# An antibody Fv against a ubiquitin-like domain from ryegrass

The surface covered by this antibody Fv ran across loops, strands and helices of a ubiquitin-like domain-containing protein from Lolium multiflorum. It offered several arginines, a tryptophan, some hydrophobic side chains and a few carboxylates.

Target sequence: MSDRQRVKEEADDGLITIKVQDTDRFRVSYTMRKTDRLQALIDFYYARKPSVTRGSGRFLVDGARMQGWKTPADFNMEDGDEVDVFTDLVGGGGSTTACSMPEQPE

Starting Fv: VH: QVQLVESGGGVVKPGGSLRVSCVVSGFTLSRYDMHWVRQAPGKGLEWVSSIDSFRGTTNYAESVKGRFTISRDNAKNSLYLQMNSLRAEDTAVYYCARKDIDYYDLDGLDPWGQGTLVTVSS VL: QAVVTQPPSVSGAPGQRVIISCTGSGSNIKASSVVHWYQQLPGTAPKLLIYGDDKRASGVPDRFSGSKSGTSASLAITGLQAEDEADYYCQSPIEDDTTVFGGGTKLTVL

The predicted pose of the binder on its target:
Amino acid sequence: MSDRQRVKEEADDGLITIKVQDTDRFRVSYTMRKTDRLQALIDFYYARKPSVTRGSGRFLVDGARMQGWKTPADFNMEDGDEVDVFTDLVGGGGSTTACSMPEQPE
Amino acid sequence: QVQLVESGGGVVKPGGSLRVSCVVSGFTLSRYDMHWVRQAPGKGLEWVSSIDSFRGTTNYAESVKGRFTISRDNAKNSLYLQMNSLRAEDTAVYYCARKDIDYYDLDGLDPWGQGTLVTVSS
Amino acid sequence: QAVVTQPPSVSGAPGQRVIISCTGSGSNIKASSVVHWYQQLPGTAPKLLIYGDDKRASGVPDRFSGSKSGTSASLAITGLQAEDEADYYCQSPIEDDTTVFGGGTKLTVL
């Protein structure tokens, strides 16, 4: 096939593009190696959205908590996969007192 | 100033129960994953339990699973460890520790409380 | 069955350099894994010393350094001082919300 089609598929050199979206309808794409730490994606998000305090986001891949020390390969991610960022969740996780914040804060 | 203060340690007989607490200040408890880590006298650190800040998912070391329960009350800025069916090998200083997110999301523990001693003795 | 191994003790004279190793077995410390180091002075709680393999926590002197190569991590202390006498632990997260500590290394300053 054409070299241009192969270049468009150059994510096969270990690079994938990940779609990052947050609860504030902010969307950005980030390209990284499947073997690099996802901390790079986390850092990129905060750099692109300075209105969000660093550390206040919770990053998810298919509903699972995403840690910066893991890699896209650890989550079996492929080109075009999505990361969701939650920055304004209300309620707490786990058990709380009755009638109070049963889920997450904020 | 960020502080974690454990309390509720004491002497309890084998098979007994005890709840230790960790009161936090200087940060919003609900935004951080929290951990319990213990240290038997003269021994190393042993991870015990964690609770996730997002959905409250809990995890336990195999040595305590089914006997210990981690929980938190965000309104009281308090983390708890309910310890049931206590054994001599549970004798330790129990520390609470916060997963650090202010440096990097790399799952380091910072800061730690001062610890509270639990002694299981007949 | 995650196991992280540290030597039980190391020693050095003042001004010398010591290295404390942290080695995983199986898959618990791999090339992509992250390692943190803690210092525990006698009678005190652990304190974060090195995070993310090689980054110093706030207030930690330059004579403390961390490194990682493959499945092995190292804490190096140069210009050894009496106050460095402590227990040192490595820690690596191994799954979502779980983690493992090394057995600890007692550093003696001769």

The structures and outcomes described here were all predicted by a model, and none was checked by experiment. Numbering is sequential along each chain. Antibody residues are marked heavy or light, and all others belong to the target.

In the starting complex, heavy D33 and D52 formed salt bridges with target R65. Target W69 lay against heavy L106 and D107 and light V34 and P93, while target R37 was held by light D53 and by backbone hydrogen bonds involving light S32 and S33. Each variant was made from the current lead, initially this Fv, and compared with it.

## The light chain at target W69, K70 and R37

Light P93L+E95G ranked far lower than the starting Fv. In CDR-L3, the proline had rested against target W69, and the glutamate had only grazed target K70. The variant could not be placed reliably, so its new contacts were unknown. Losing a ring that both stiffened the loop and met the tryptophan was a plausible cause, although the glycine could also have loosened the loop.

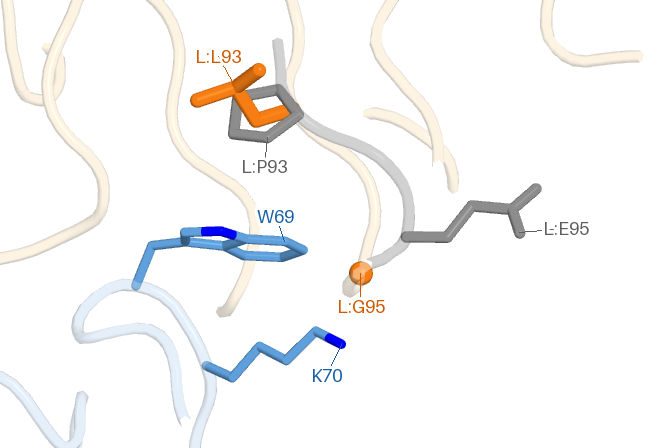
Light P93L+E95G is laid onto the earlier pose beside target W69 and K70, with old side chains gray, new ones orange and target residues blue. These views use one predicted model apiece and draw its polar contacts as dashes; some don't hold up in repeat predictions, and the text doesn't count them.

Light E95L+D96Y was a poorer predicted binder. Both acidic side chains had sat at the edge of contact with target K70, and their replacement left no dependable pose. Removing two negative charges near a lysine may have cost some attraction, since charges interact without touching.

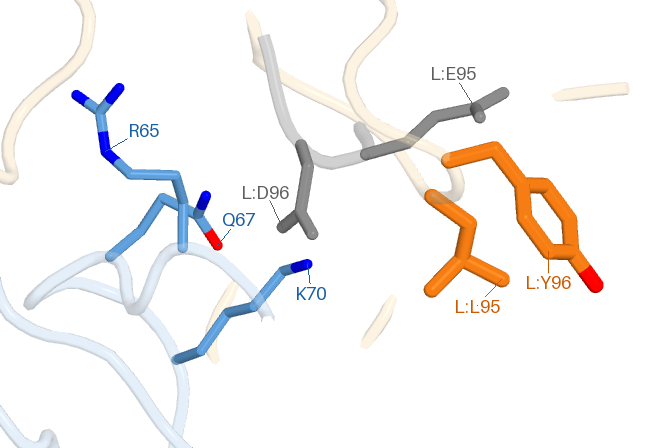
Light E95L+D96Y is shown with target R65, Q67 and K70.

Light S32N+G52L was predicted to be severely damaging. Both positions bordered target R37, the serine through a backbone hydrogen bond and the glycine through a glancing contact. The new binding geometry was uncertain. Larger side chains may have crowded the arginine, but the effects of the two mutations could not be separated.

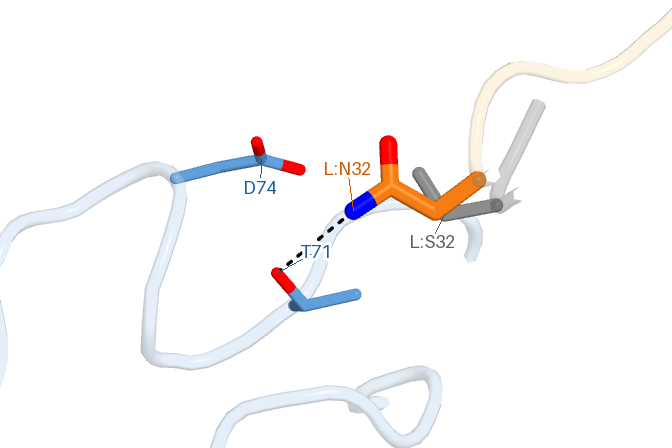
Light S32N is shown with target T71 and D74.

## Around target R58, L60 and W69

Heavy F54P+L106Q scored far below the starting Fv. The CDR-H2 phenylalanine had covered target R58 and L60, and the CDR-H3 leucine had lain against target Q39 and W69. No trustworthy pose emerged. The pair probably sacrificed nonpolar packing at two sites, and proline may also have distorted its loop.

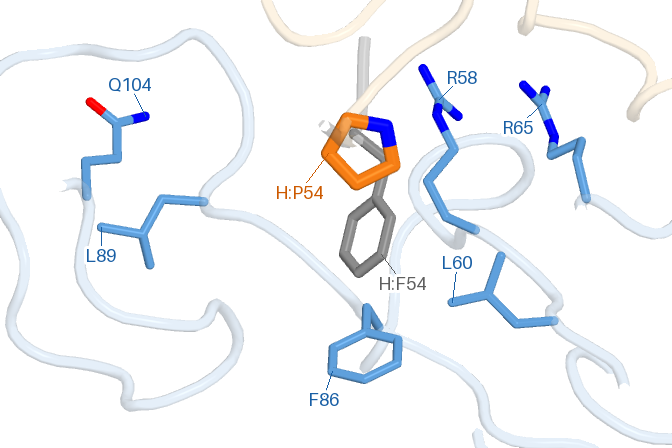
Heavy F54P appears with target R58, L60, R65 and F86.

Heavy R31G was predicted to be tolerated, with no advantage, and was not kept. The arginine had only brushed target S56. With glycine the pose shifted, bringing backbone hydrogen bonds between heavy G31 and target R58 and between heavy Y103 and target R54. These new bonds brought no net gain, for reasons the contacts did not reveal.

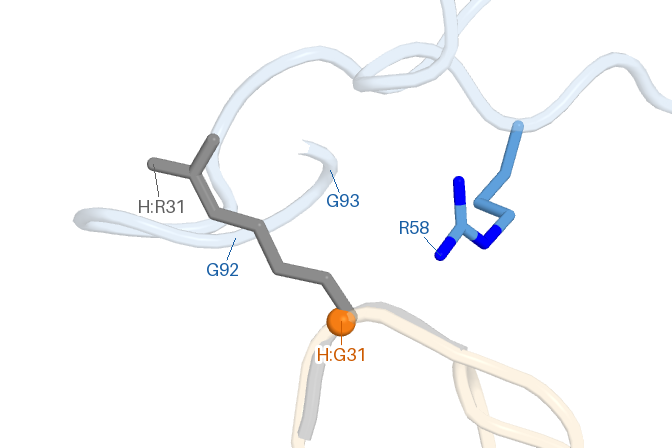
Heavy R31G is shown near target R58, with the old binder laid onto the new pose.

Light V34R was predicted to destabilize the complex greatly. The valine had fitted against both target R37 and W69, whereas the variant had no well-defined placement. Arginine probably brought too much bulk to that space, along with a positive charge beside another arginine. The starting Fv remained the current lead.

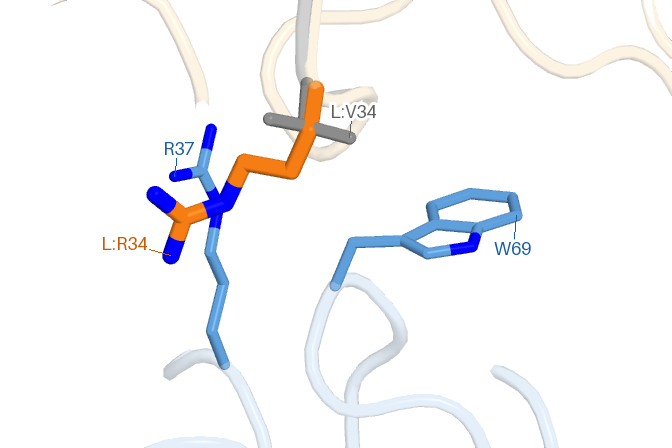
Light V34R is laid onto the earlier pose beside target R37 and W69.

## The heavy-chain loops and the light-chain rim

Heavy R55L+D102E ranked higher and became the current lead. Heavy R55 had donated a hydrogen bond to the backbone of target G63, and the leucine instead leaned on target R65. Heavy D102 had lacked a consistent partner, but the longer glutamate reached target R54 and G55. As the pose shifted, light D97 gained a salt bridge to target K70, and heavy K99 no longer sat near the like charge of target R65. Either mutation could have been responsible.

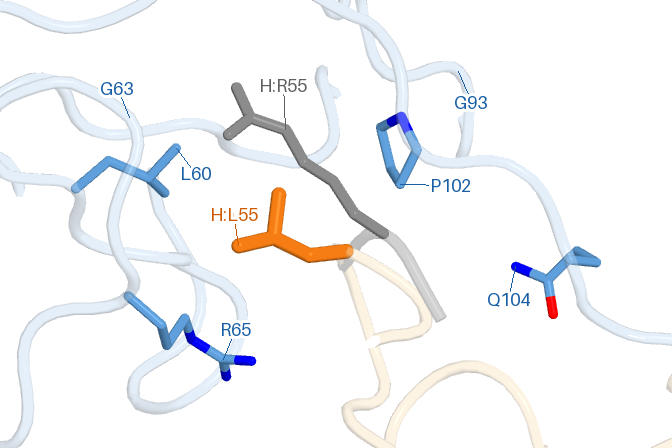
Heavy R55L is shown with target L60, G63 and R65.

Heavy E102Y + light P93W scored below this new lead. The tyrosine kept contact with target R54 but lost target G55, and the tryptophan met target W69 as the proline had. The altered pose also separated light E95 from the like charge of target D74, evidently without sufficient benefit. One or both large rings may have fitted less well than the residues they replaced.

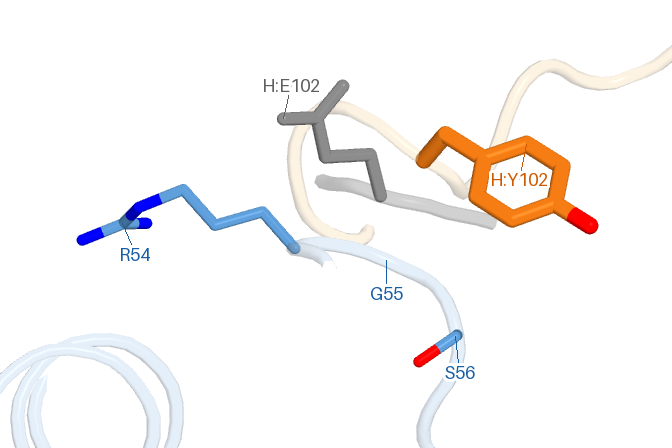
Heavy E102Y appears beside target R54, G55 and S56.

Heavy L55R + light D97G ranked about level with the current lead, which was retained. The restored arginine exchanged packing against target R65 for its former hydrogen bond to target G63, while the glycine gave up the salt bridge to target K70. In the shifted pose, heavy Y104 and D105 gained contacts with target Q39, but light K30 lost target D74 and heavy K99 again approached target R65. Gains and losses appeared to cancel.

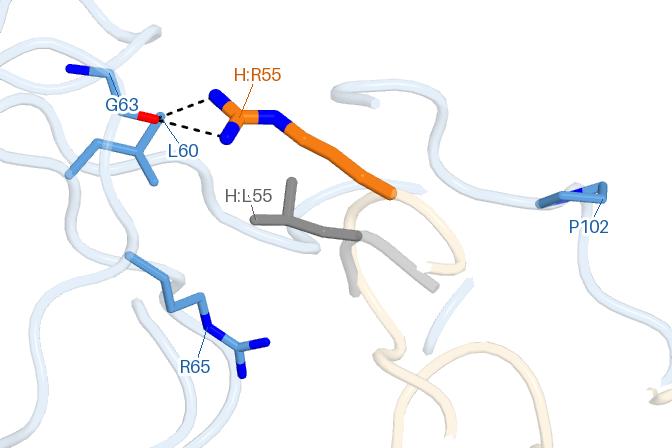
Heavy L55R is drawn with target L60, G63 and R65.

Heavy F54W+Y103H was predicted to be neutral and was not carried forward. Tryptophan preserved the phenylalanine's contacts with target R58, L60 and F86 and, with a shift in pose, extended to target M101 and P102. Heavy position 103 stayed peripheral with either side chain. The patch seemed to accept a larger aromatic ring, although the wider coverage gave this pair no advantage.

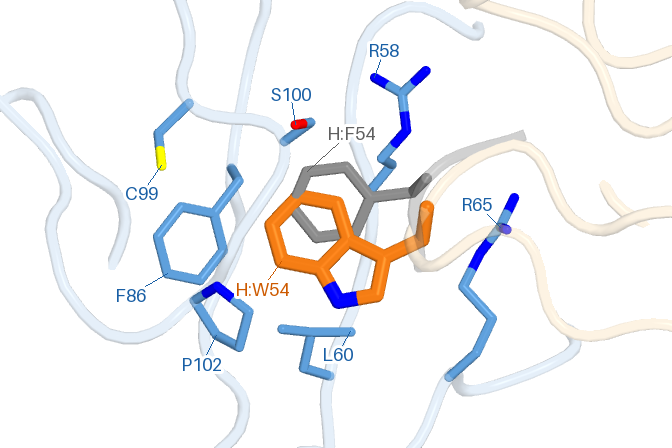
Heavy F54W is shown with target R58, L60, F86 and P102.

Light S32R made a poorer predicted binder. The arginine kept the backbone hydrogen bond to target R37, added contact with target T71 and formed a salt bridge with target D74. The pose moved, bringing heavy R31 against target D88, and light K30 lost its own bridge to target D74. The new ion pair thus only replaced an existing one, perhaps at the cost of ordering a long, flexible side chain.

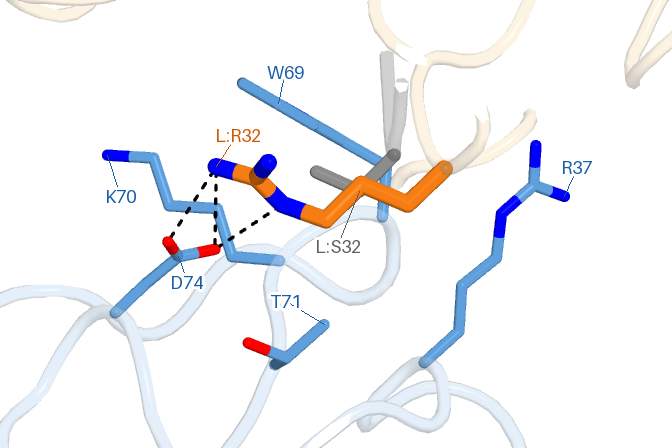
Light S32R appears with target R37, T71 and D74.

Heavy L55R + light A57P scored about the same as the current lead and was set aside. The arginine lost the leucine's contact with target R65 and only skimmed target G63 and Q104, while light position 57 had no lasting contact before or after. Heavy Y104 and D105 again reached target Q39, but the bridge from light D97 to target K70 broke and heavy K99 neared target R65. Two variants had now restored heavy R55 without penalty, hinting that heavy D102E mattered more to the earlier gain, though neither isolated it.

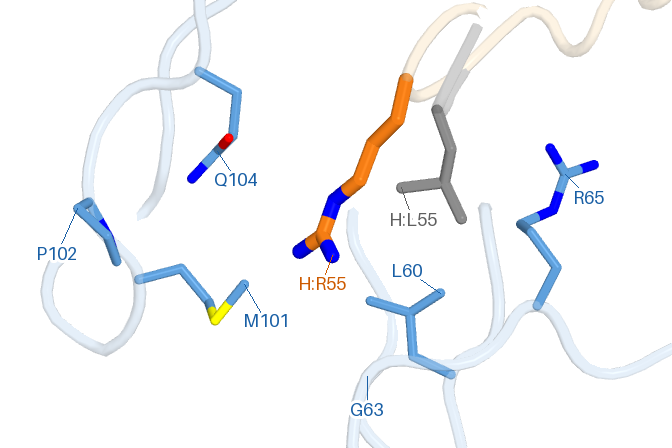
Heavy L55R is shown with target G63, R65 and Q104.

## CDR-H3 and the neighbouring light-chain loops

Heavy Y104I + light D53L was predicted to be highly damaging. In the current lead, the tyrosine lay against target I42, R65 and Q67 and hydrogen-bonded to that arginine, while the aspartate paired with target R37. The variant's pose was unresolved. Neither aliphatic replacement could supply those polar interactions, and leaving target R37 without its counter-charge was one likely cost.

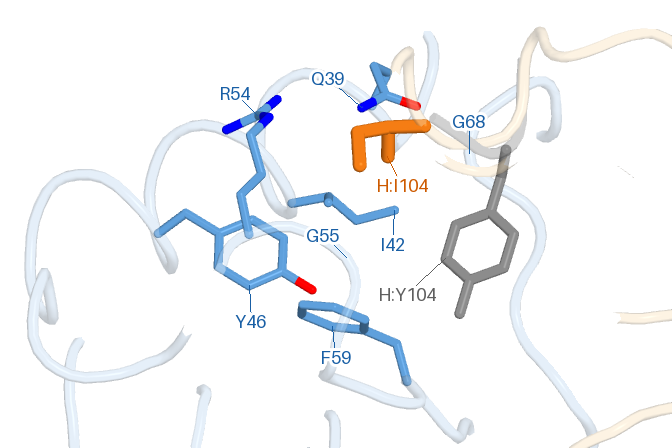
Heavy Y104I is laid onto the earlier pose among target Q39, I42, Y46 and R54.

Heavy D107E + light D97N was predicted to be advantageous, and both mutations were kept. Heavy D107 had engaged target W69 in the starting Fv but no longer did so consistently in the current lead. Glutamate, longer by one methylene, recovered the hydrogen bond and lay against target Q67 and W69. The asparagine surrendered the salt bridge to target K70, but in the shifted pose light E95 took it over and left the vicinity of target D74. Light D96 also gained a hydrogen bond to target Q67. Together these changes apparently outweighed the return of heavy K99 towards target R65.

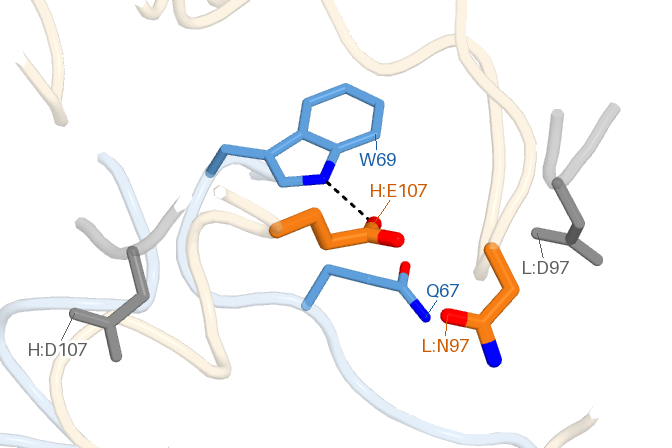
Heavy D107E + light D97N is shown with target Q67 and W69, the old binder laid onto the new pose.

Heavy Y103R + light D96S scored above that design and replaced it as the current lead. The tyrosine had no regular partner, whereas the arginine residue made a backbone hydrogen bond with target R54. The serine preserved the aspartate's packing and hydrogen bond with target Q67 while dropping its contact with target R65. A small neutral polar group therefore seemed sufficient there, although the gain could not be assigned to either mutation alone.

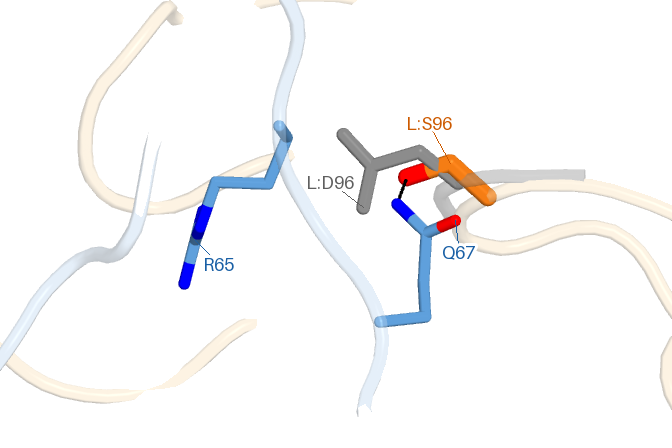
Light D96S appears beside target R65 and Q67.

Heavy Y104K was predicted to stabilize the complex further and was adopted. By this stage the tyrosine rested against target Q39 and D43. Lysine kept the contact with the glutamine and formed a salt bridge with the aspartate, while heavy D105 gained packing against target I42. Pairing with the carboxylate probably more than repaid the lysine's proximity to positively charged target R54.

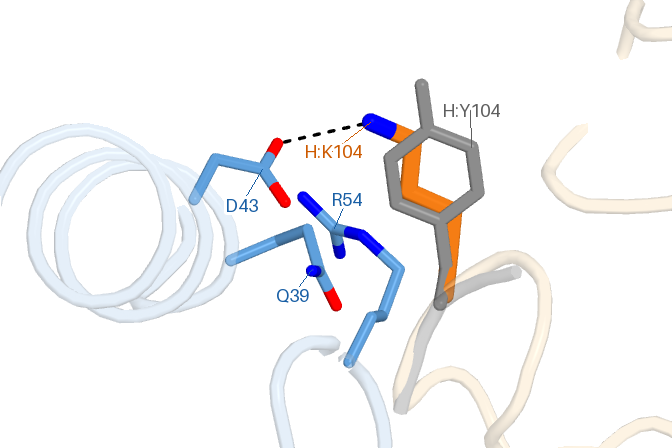
Heavy Y104K is shown with target Q39, D43 and R54.

## The interface as a whole

The best design carried heavy R55L+D102E+Y103R+Y104K+D107E and light D96S+D97N. It ranked far higher than the starting Fv, and its interface was predicted with confidence.

Final Fv: VH: QVQLVESGGGVVKPGGSLRVSCVVSGFTLSRYDMHWVRQAPGKGLEWVSSIDSFLGTTNYAESVKGRFTISRDNAKNSLYLQMNSLRAEDTAVYYCARKDIERKDLEGLDPWGQGTLVTVSS VL: QAVVTQPPSVSGAPGQRVIISCTGSGSNIKASSVVHWYQQLPGTAPKLLIYGDDKRASGVPDRFSGSKSGTSASLAITGLQAEDEADYYCQSPIESNTTVFGGGTKLTVL

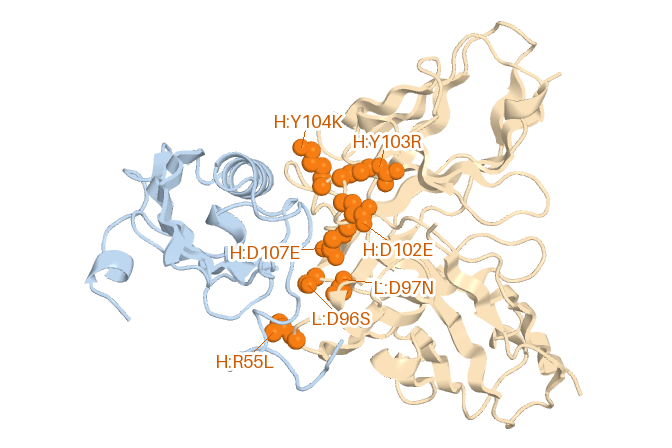
The whole final complex is shown with the target pale blue, the binder pale orange and the side chains that differ from the start as orange spheres.

The predictions favored a binder that surrounded target W69 with compact nonpolar side chains, here light V34, light P93 and heavy L106, and reached it with a hydrogen-bond acceptor, heavy E107. An aromatic ring at heavy position 54 suited the patch formed by target R58, L60 and F86. Every lead kept carboxylates against two target arginines, with heavy D33 and D52 facing target R65 and light D53 facing target R37.

Around this core, the favored design matched charges individually: heavy K104 with target D43, heavy R31 with target D88, light K30 with target D74, and light E95 with target K70. A small polar residue at light position 96 served target Q67. Of the retained mutations, only heavy Y104K was shown to improve the prediction on its own.

The clearest thing to avoid was arginine at light position 34 or 32, beside target R37. On the weaker evidence of paired mutations, the predictions also disfavored adding bulk at light positions 52 and 93, replacing light-chain carboxylates with hydrophobic groups, and giving up heavy F54 and L106. Extra contact alone was not enough, and the predictions favored side chains whose length and charge fitted a particular partner while the core stayed intact.